The binder covered a surface formed by several helices of the target, bordered by loops and by residues near both ends of its chain. The target was a globin domain-containing protein from Rhodobacterales, possibly a single domain of it, and the binder was a helical minibinder of 73 residues. All structures and outcomes were computed predictions, and none was confirmed by experiment.

Target sequence: MTDPIATIRRTWALAAAAPEDTARVFYSTLFRVNPESQALFRNDLDAQGDKLMETLGFIVDNLENEEALMVAARDLAIRHVAYGVKAEDYDSVGFALIATLETLLGSEFDAEARATWIEVYGTLSKAMIEAAYPA

Starting binder: SKSRRERIVDRQLDELEELFREFDEKRRRGASPRAVQIAKLKVLLHRLFLGPQAAATGREREFDRVVERYRRQ

Computed backbone of the complex, before any changes:
């Protein structure tokens, strides 16, 4: 069985190696399935959407380094990123993220990788939503 | 009466304890390596966002005690 952390990091690194293609597919997918999410990426709100994606990347890159994650949570705007994103936006972002990985990675993004991403992103988004929207 | 933020921390601490118990149970029962690692990751991700909330409400020591209790096991 493949290590789920290694799977997440490997597939993320492949997407990050083609950042323009990744961004293009991600945003075209996101805006197609949730047109209202464009507000997260406009001028003043672009910072919130960009911070969310930067935060996700940092978390993914450091899944094996608990201490670095906990230090960064205290020093970074992780709280501020979570503060500005609506609950339904997390679902759209997750869908677009997984669709982007499928599109760019093809057969390197197999069923086990897809299932792992769904579980990990689901856990992460739930924690972020609960921190931002308590009821 | 508790504030909204204090209720968030209460609920998140309860959930974190449940996630720790699930991780420990999976380890004890010899669940697959993947299942154990996913359960461990769920604990980590919940800790990531609960820490700042606990600090903001003056409950960081309570948060640290929960984490320390389960890490010693």
């Amino acid at each position: 069985m493949t290590d789920p952390i290694a799977t997440i990091r490997r597939t993320w690194a492949l997407a990050a190696a083609a950042p323009e293609d990744t961004a293009r597919v991600f945003y075209s997918t996101l805006f197609r399935v949730n047109p209202e999410s464009q507000a997260l990426f406009r001028n003043d709100l672009d910072a919130q959407g960009d911070k969310l994606m930067e935060t996700l990347g940092f978390i993914v890159d450091n899944l094996e380094n608990e201490e670095a994650l906990m230090v960064a949570a205290r020093d970074l705007a992780i709280r501020h990123v979570a503060y500005g994103v609506k609950a339904e936006d997390y679902d759209s972002v997750g869908f677009a993220l997984i669709a982007t990985l499928e599109t760019l990675l093809g057969s390197e993004f197999d069923a086990e990788a897809r299932a792992t991403w769904i579980e990990v992103y689901g856990t992460l988004s739930k924690a972020m939503i609960e921190a931002a929207y308590p009821a | 009466s508790k504030s909204r933020r204090e209720r968030i921390v209460d609920r998140q601490l309860d959930e974190l304890e449940e996630l720790f118990r699930e991780f420990d149970e999976k380890r004890r029962r010899g669940a697959s390596p993947r299942a154990v690692q996913i359960a461990k990751l769920k604990v980590l991700l919940h800790r990531l966002f609960l820490g700042p909330q606990a600090a903001a409400t003056g409950r960081e020591r309570e948060f640290d005690r929960v984490v320390e209790r389960y890490r010693r096991q």

Each round made replacements in the incumbent, the best binder up to that point.

## Round 1: position 15

Glu15Phe changed a first-helix glutamate that formed a salt bridge with target Lys126 but lay near the like-charged Glu130. Applied to the starting design, it yielded a looser predicted binder and was dropped. The variant could not be placed reliably on the target. A nonpolar ring may have been ill suited to these charged neighbours.

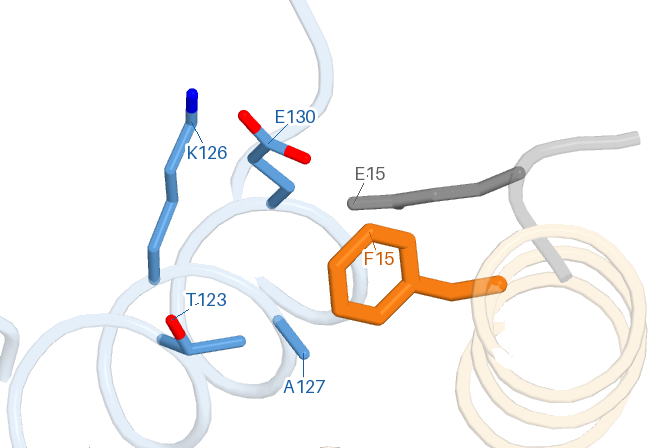
Glu15Phe beside target Lys126 and Glu130, with the old side chain gray, the new one orange and target residues blue. Dashes in these pictures mark polar contacts in a single prediction; some don't hold up in repeat predictions, and the text doesn't count them.

## Round 2: positions 48 and 52

Leu48Pro was paired with Pro52Arg. Leu48, in the second helix, lay against target Ile59, Leu69, Met70 and Ala73, while Pro52, in the third, met target Ala73 and Arg79. Predicted binding moved downward, and the starting design stayed. No dependable complex emerged. Proline could have distorted the second helix, or the new arginine could have repelled target Arg79.

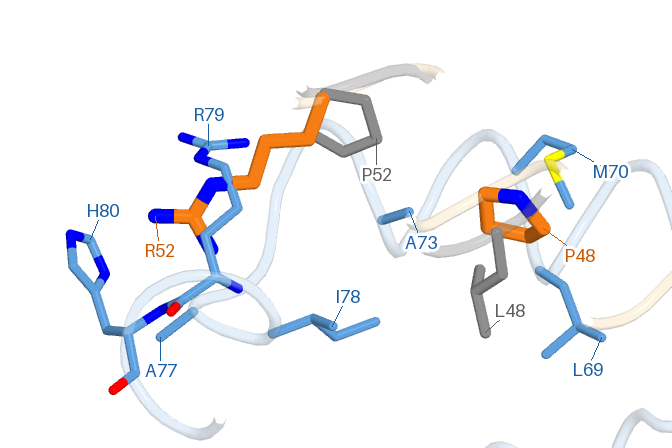
Leu48Pro and Pro52Arg, overlaid on the earlier pose, near target Leu69, Met70, Ala73 and Arg79.

## Round 3: positions 11 and 46

Arg11Val removed a first-helix hydrogen bond to the backbone of target Pro134, and His46Lys changed a second-helix residue that grazed target Ala127 and Glu130. The takeaway was that predicted binding improved, and both were carried forward.

Lys46 formed a salt bridge with target Glu130, Val11 had no lasting contact, and binder Arg4 left target Pro134. The new charge pair was a plausible cause, though neither replacement was tested alone.

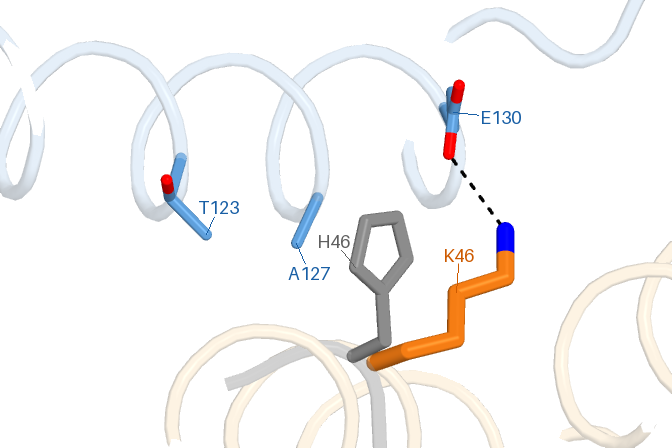
His46Lys with target Thr123, Ala127 and Glu130.

## Round 4: positions 52 and 71

Pro52Leu altered the proline resting on target Ala73, and Arg71Lys a fourth-helix residue that brushed target Glu66. Together they yielded a far looser predicted binder and were discarded. The binding arrangement was uncertain, but proline's compact, rigid ring may have mattered near the start of the third helix.

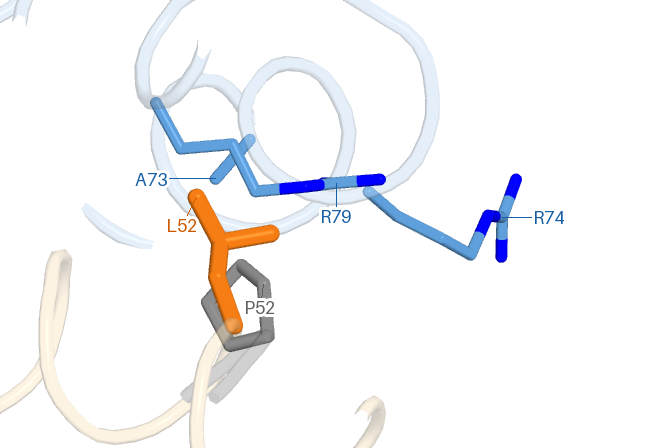
Pro52Leu, overlaid on the earlier pose, near target Ala73, Arg74 and Arg79.

## Round 5: positions 8 and 24

Ile8Trp and Asp24Leu both fell in the first helix, where Ile8 touched target Pro134 and Asp24 had no regular target partner. Modelled binding moved upward, making this the incumbent.

Trp8 spread across target Glu130, Ala131 and Pro134, and binder Arg71 regained a salt bridge with target Glu66. Leu24 stayed off the interface. The broad ring may have helped by covering more surface, but its share was not isolated.

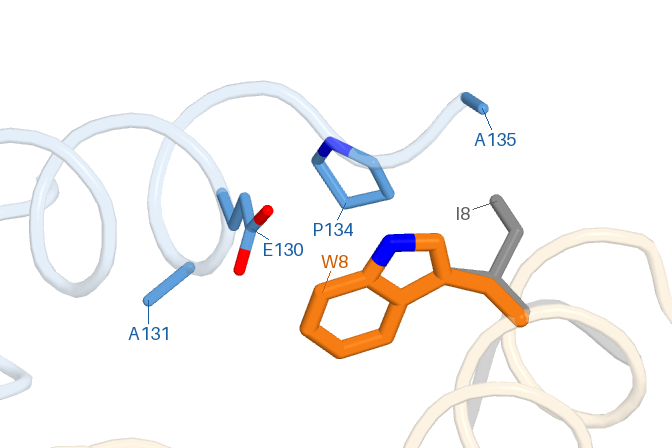
Ile8Trp with target Glu130, Ala131 and Pro134.

## Round 6: positions 53 and 67

Gln53Glu changed a third-helix residue in faint contact with target Ala131, and Val67Ala a fourth-helix residue with no persistent target contact. Predicted binding deteriorated sharply, and the incumbent stood.

Glu53 grazed target Tyr83. Binder Leu50 took over target Ala131 from binder Phe49, and Pro52 lost target Ala73. These shifts suggested altered seating but did not explain so large a loss.

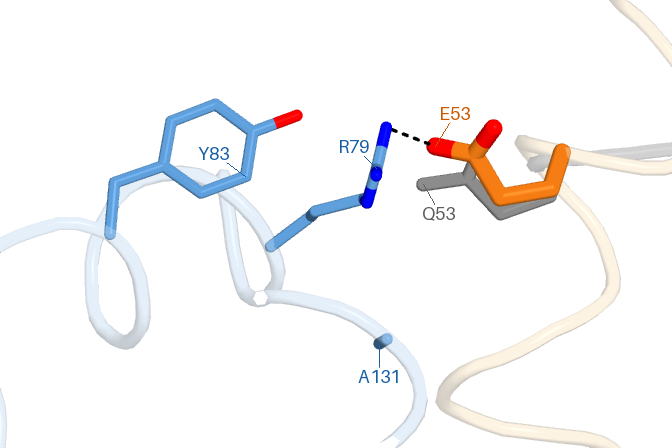
Gln53Glu with target Arg79, Tyr83 and Ala131.

## Round 7: positions 4 and 49

Arg4Ile came with Phe49Met. Arg4 no longer held the target, whereas Phe49, in the loop after the second helix, nestled among target Ile59, Leu124, Ala127, Met128 and Ala131. The pair yielded a much looser predicted binder and was rejected. No credible pose was found. Flexible methionine probably filled this hydrophobic patch less well than the ring had.

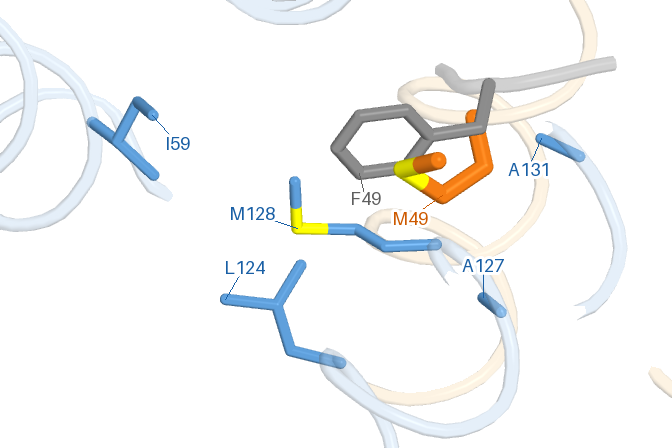
Phe49Met with target Ile59, Leu124 and Met128.

## Round 8: positions 15, 33, 44 and 49

This round combined Glu15Gln, Pro33Phe, Leu44His and Phe49Leu. Glu15 lay near target Glu130, Pro33 on target Met1, Leu44 on target Glu66 and Leu69, and Phe49 in its hydrophobic patch. Computed binding moved far downward, so none was kept. The complex was poorly defined; weaker nonpolar packing at binder positions 44 and 49 was one possible cause.

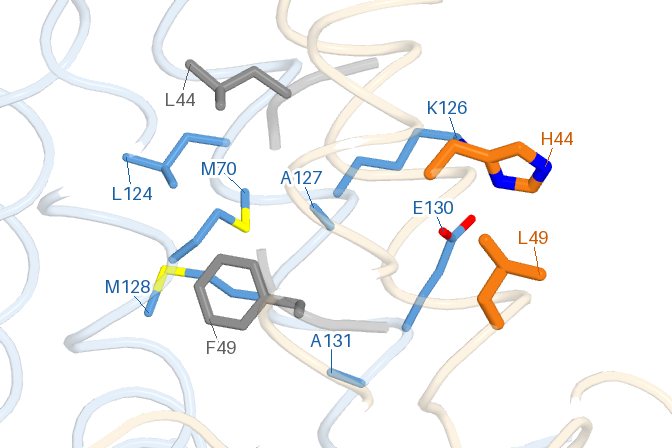
Phe49Leu and Leu44His, overlaid on the earlier pose, with target Met70, Leu124 and Met128.

## Round 9: positions 4, 33, 42 and 52

The replacements were Arg4His, Pro33Tyr, Lys42Thr and Pro52Glu. Arg4 had no stable partner, Pro33 touched target Met1, Lys42 target Thr123, and Pro52 target Ala73 and Ala77. The takeaway was a large predicted deterioration, and the set was dropped. There was no trustworthy pose to inspect, though a charge beside two alanines may have been costly.

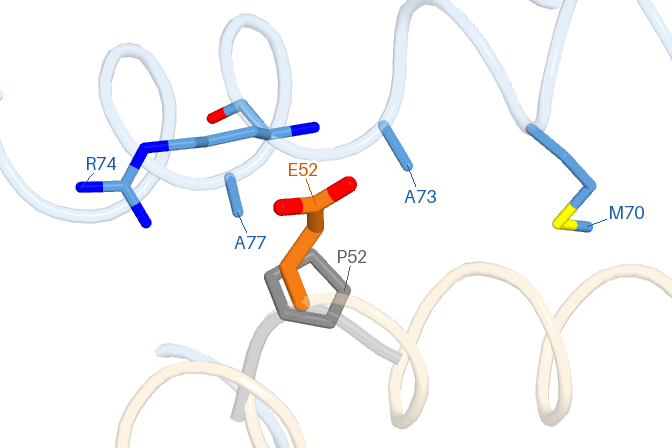
Pro52Glu, overlaid on the earlier pose, near target Ala73, Arg74 and Ala77.

## Round 10: positions 8 and 49

Trp8Tyr shrank the ring lying over target Glu130, Ala131 and Pro134, while Phe49Leu removed the one against target Leu124 and Met128. They yielded a far looser modelled binder and were not retained. Placement on the target was unresolved. Leu49 had now appeared in two large losses, casting suspicion on it without isolating it.

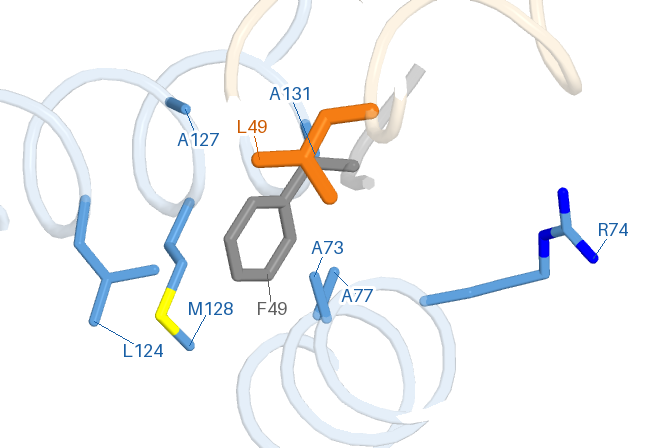
Phe49Leu with target Leu124, Ala127, Met128 and Ala131.

## Round 11: positions 33 and 48

Pro33Ser changed the contact with target Met1, and Leu48Asn the side chain surrounded by target Ile59, Leu69, Met70, Ala73 and Leu76. Predicted binding moved steeply downward, leaving the incumbent in place. No reliable complex formed, perhaps because asparagine's amide would have had to shed water among side chains offering little hydrogen bonding in return.

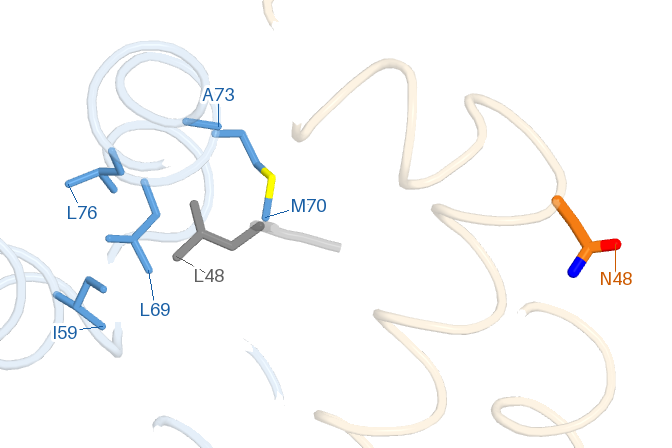
Leu48Asn, overlaid on the earlier pose, among target Ile59, Leu69, Met70 and Leu76.

## Round 12: positions 38 and 49

Ile38Glu and Phe49His replaced a second-helix residue lying on target Pro4 and Glu119 and the ring beside target Leu124 and Met128. Expected binding deteriorated greatly, and both were dropped. The pose was indeterminate. Glu38 may have repelled target Glu119, and histidine, though aromatic, was probably too polar for its patch.

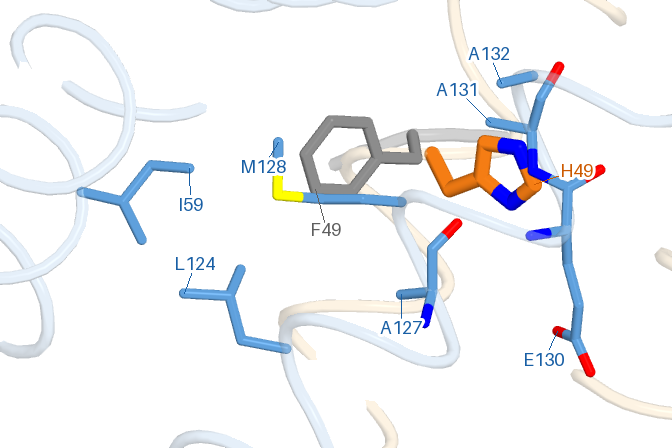
Phe49His, overlaid on the earlier pose, near target Ile59, Leu124 and Met128.

## Round 13: positions 8, 11, 53 and 67

Trp8Ile and Val11Lys joined Gln53Glu and Val67Ala. Trp8 covered target Glu130, Ala131 and Pro134, Gln53 skimmed Ala131, and neither valine engaged the target consistently. The set yielded a tighter predicted binder, which became the incumbent.

Ile8 kept only target Pro134, while Lys11 and Glu53 brushed target Ala135 and Pro134, respectively. Binder Leu41 gained target Thr123, Leu50 gained target Arg79, and Glu15 no longer sat close to target Glu130. Ile38 lost target Pro4, and Lys42 lost target Thr123.

Gln53Glu and Val67Ala had fared very poorly in round 6, so the changes at positions 8 and 11 jointly reversed that result. Lys11 may have offset the added negative charge, or the smaller Ile8 may have allowed different seating.

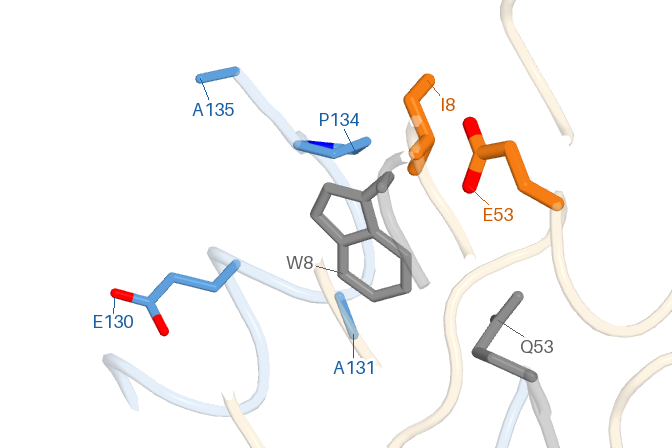
Trp8Ile and Gln53Glu with target Glu130, Ala131, Pro134 and Ala135.

## Round 14: positions 38, 40, 44 and 52

Ile38Gln, Lys40Glu, Leu44Thr and Pro52Gly were made together. Ile38 met target Glu119, Leu44 target Glu66 and Leu69, and Pro52 now target Tyr83; Lys40 had no regular contact. Modelled binding moved far downward, and the set was discarded. With no clear pose, lost nonpolar packing and glycine's flexibility remained only candidate explanations.

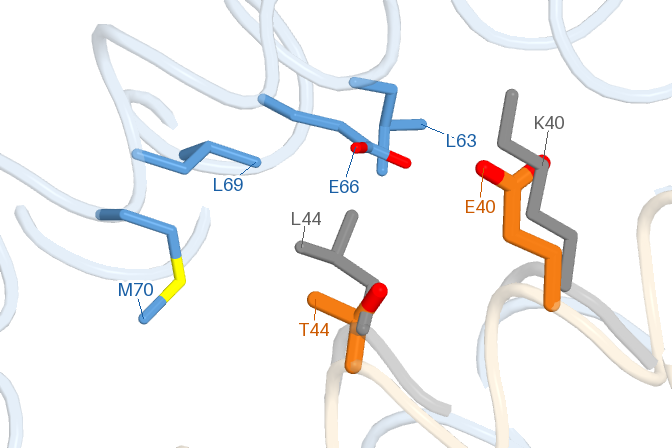
Leu44Thr and Lys40Glu, overlaid on the earlier pose, near target Leu63, Glu66 and Leu69.

## Round 15: position 45

Leu45Phe enlarged a second-helix side chain that rested on target Thr123 and Leu124. The takeaway was improved predicted binding, and the replacement was carried forward.

Phe45 kept both contacts and also reached target Ile59 and Leu63. Binder Lys42 took over from Leu41 against target Thr123. As the only replacement, Phe45 earned the credit, probably because its ring spanned nonpolar space between two target helices that leucine had left unfilled.

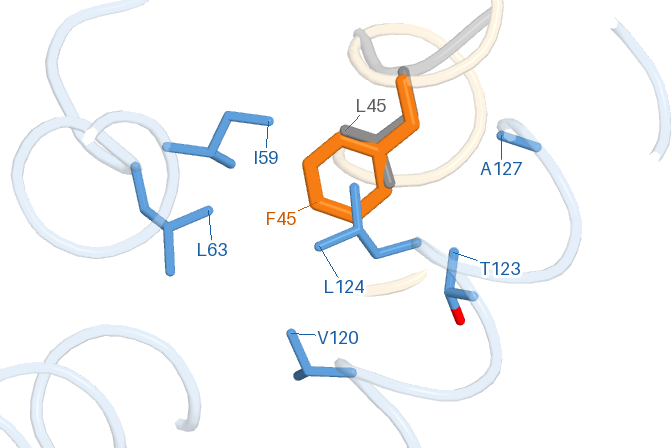
Leu45Phe with target Ile59, Leu63, Thr123 and Leu124.

## Round 16: positions 34, 37, 47 and 60

This round made Arg34Glu, Gln37Glu, Arg47Leu and Glu60Met. Arg34 hydrogen-bonded to target Thr116 and paired with Glu119. Gln37 hydrogen-bonded to target Asp3 and lay on Pro4 and Ile5. Arg47 paired with target Glu66 and touched Met70, while Glu60 grazed target His80.

The set yielded a far looser predicted binder and was rejected. No convincing complex remained, plausibly because two salt bridges had been removed and new acids set against acidic target residues.

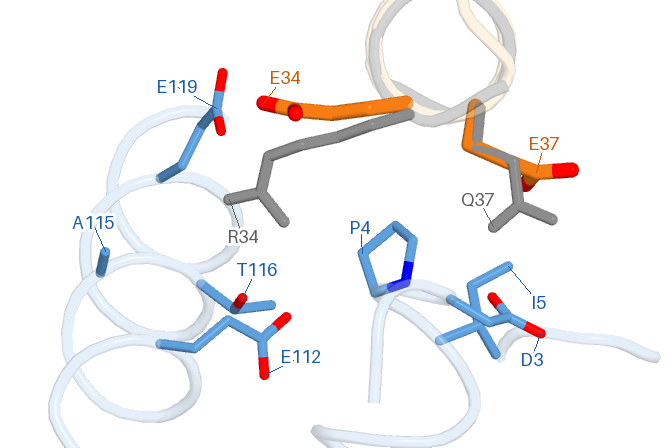
Arg34Glu and Gln37Glu, overlaid on the earlier pose, near target Asp3, Thr116 and Glu119.

## Round 17: positions 12 and 53

Gln12Arg and Glu53Gln changed two residues in light contact with target Ala131 and Pro134, with Gln12 also skimming target Glu130. Predicted binding moved sharply downward, and neither was kept.

Arg12 lay against target Glu130 and hydrogen-bonded to its backbone, while Gln53 kept the same faint contacts. Binder Lys46 recovered a lapsed salt bridge with target Glu130 and Phe49 regained target Ala127, but Leu50 lost target Arg79. The contacts, mostly gains, did not explain the result.

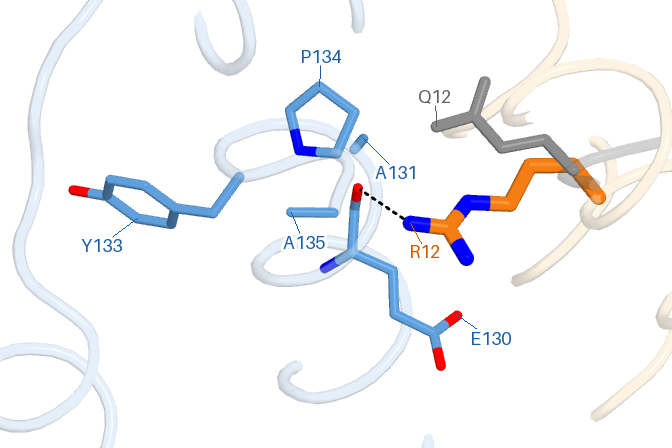
Gln12Arg with target Glu130, Ala131 and Pro134.

## Round 18: positions 47 and 52

Arg47Met replaced the arginine engaging target Glu66 and Met70, and Pro52Thr the proline against target Tyr83. Computed binding deteriorated severely, so the incumbent stayed. The variant had no well-defined placement. Methionine could not preserve the salt bridge, though losing the proline may have mattered as much.

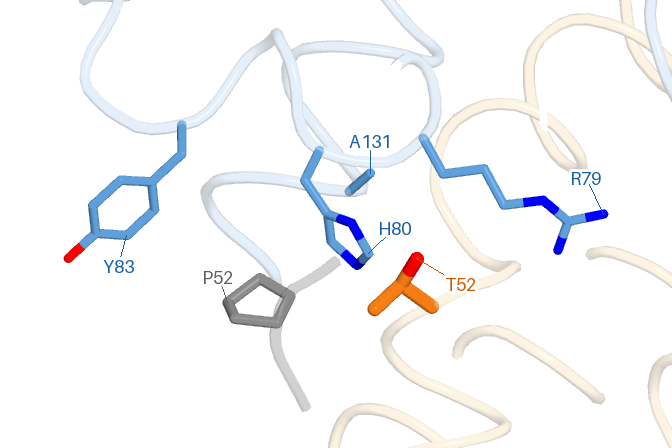
Pro52Thr, overlaid on the earlier pose, near target Arg79, His80 and Tyr83.

## Round 19: positions 45 and 48

Phe45Tyr added a hydroxyl to the ring among target Ile59, Leu63, Thr123 and Leu124, and Leu48Phe enlarged the residue on target Ile59 and Leu69. They yielded a much looser predicted binder and were dropped. No firm pose resulted. A buried hydroxyl, or crowding between neighbouring rings, could have been responsible.

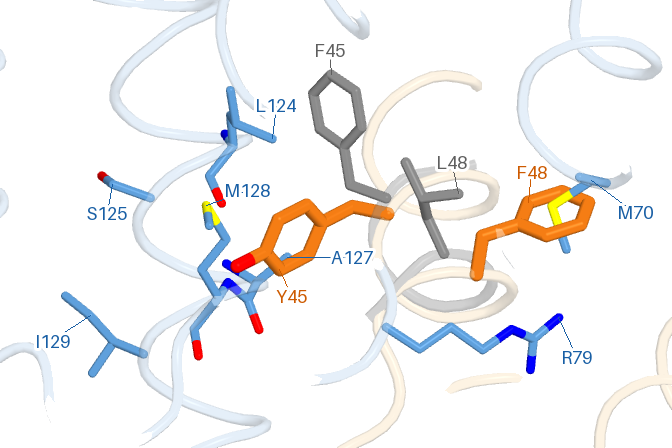
Phe45Tyr and Leu48Phe, overlaid on the earlier pose, with target Met70, Leu124 and Met128.

## What the predictions favored

The best design was the incumbent from round 15, predicted to bind far better than the start. Its net replacements were Arg11Lys, Asp24Leu, Leu45Phe, His46Lys, Gln53Glu and Val67Ala, and its interface was modelled with confidence.

Final binder: SKSRRERIVDKQLDELEELFREFLEKRRRGASPRAVQIAKLKVLFKRLFLGPEAAATGREREFDRVAERYRRQ

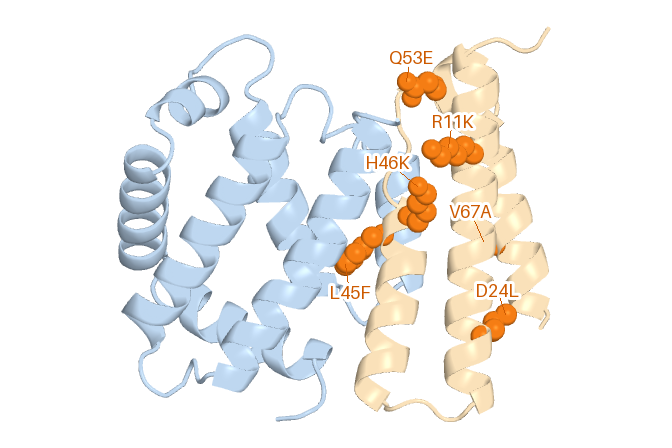
The whole final complex, with the target pale blue, the binder pale orange and side chains that differ from the start as orange spheres.

The predictions favored a hydrophobic centre on the binder's second helix and following loop. Leu41, Leu44, Phe45, Leu48 and Phe49 together covered target Ile5, Ile59, Leu63, Leu69, Val120, Leu124 and Met128. Phenylalanine at 45 was the only gain traced to a single replacement. Leucines at 44 and 48, phenylalanine at 49 and proline at 52, against target Tyr83, also appeared preferred: every variant that changed them lost, although each carried other replacements.

Around that centre, the favored design answered target acids with polar partners: Arg34 for target Glu119, Arg47 for target Glu66, and neutral Gln37 for target Asp3. Binder Ile38, Lys42 and Leu50 added peripheral packing. Positions 8, 11 and 53, facing the target's C-terminal end, were best judged in combination.

The predictions argued against polar residues or proline in the hydrophobic centre, further bulk at 45 and 48 together, phenylalanine at 15, and acids at 34, 37 or 38, opposite the target's own negative charges.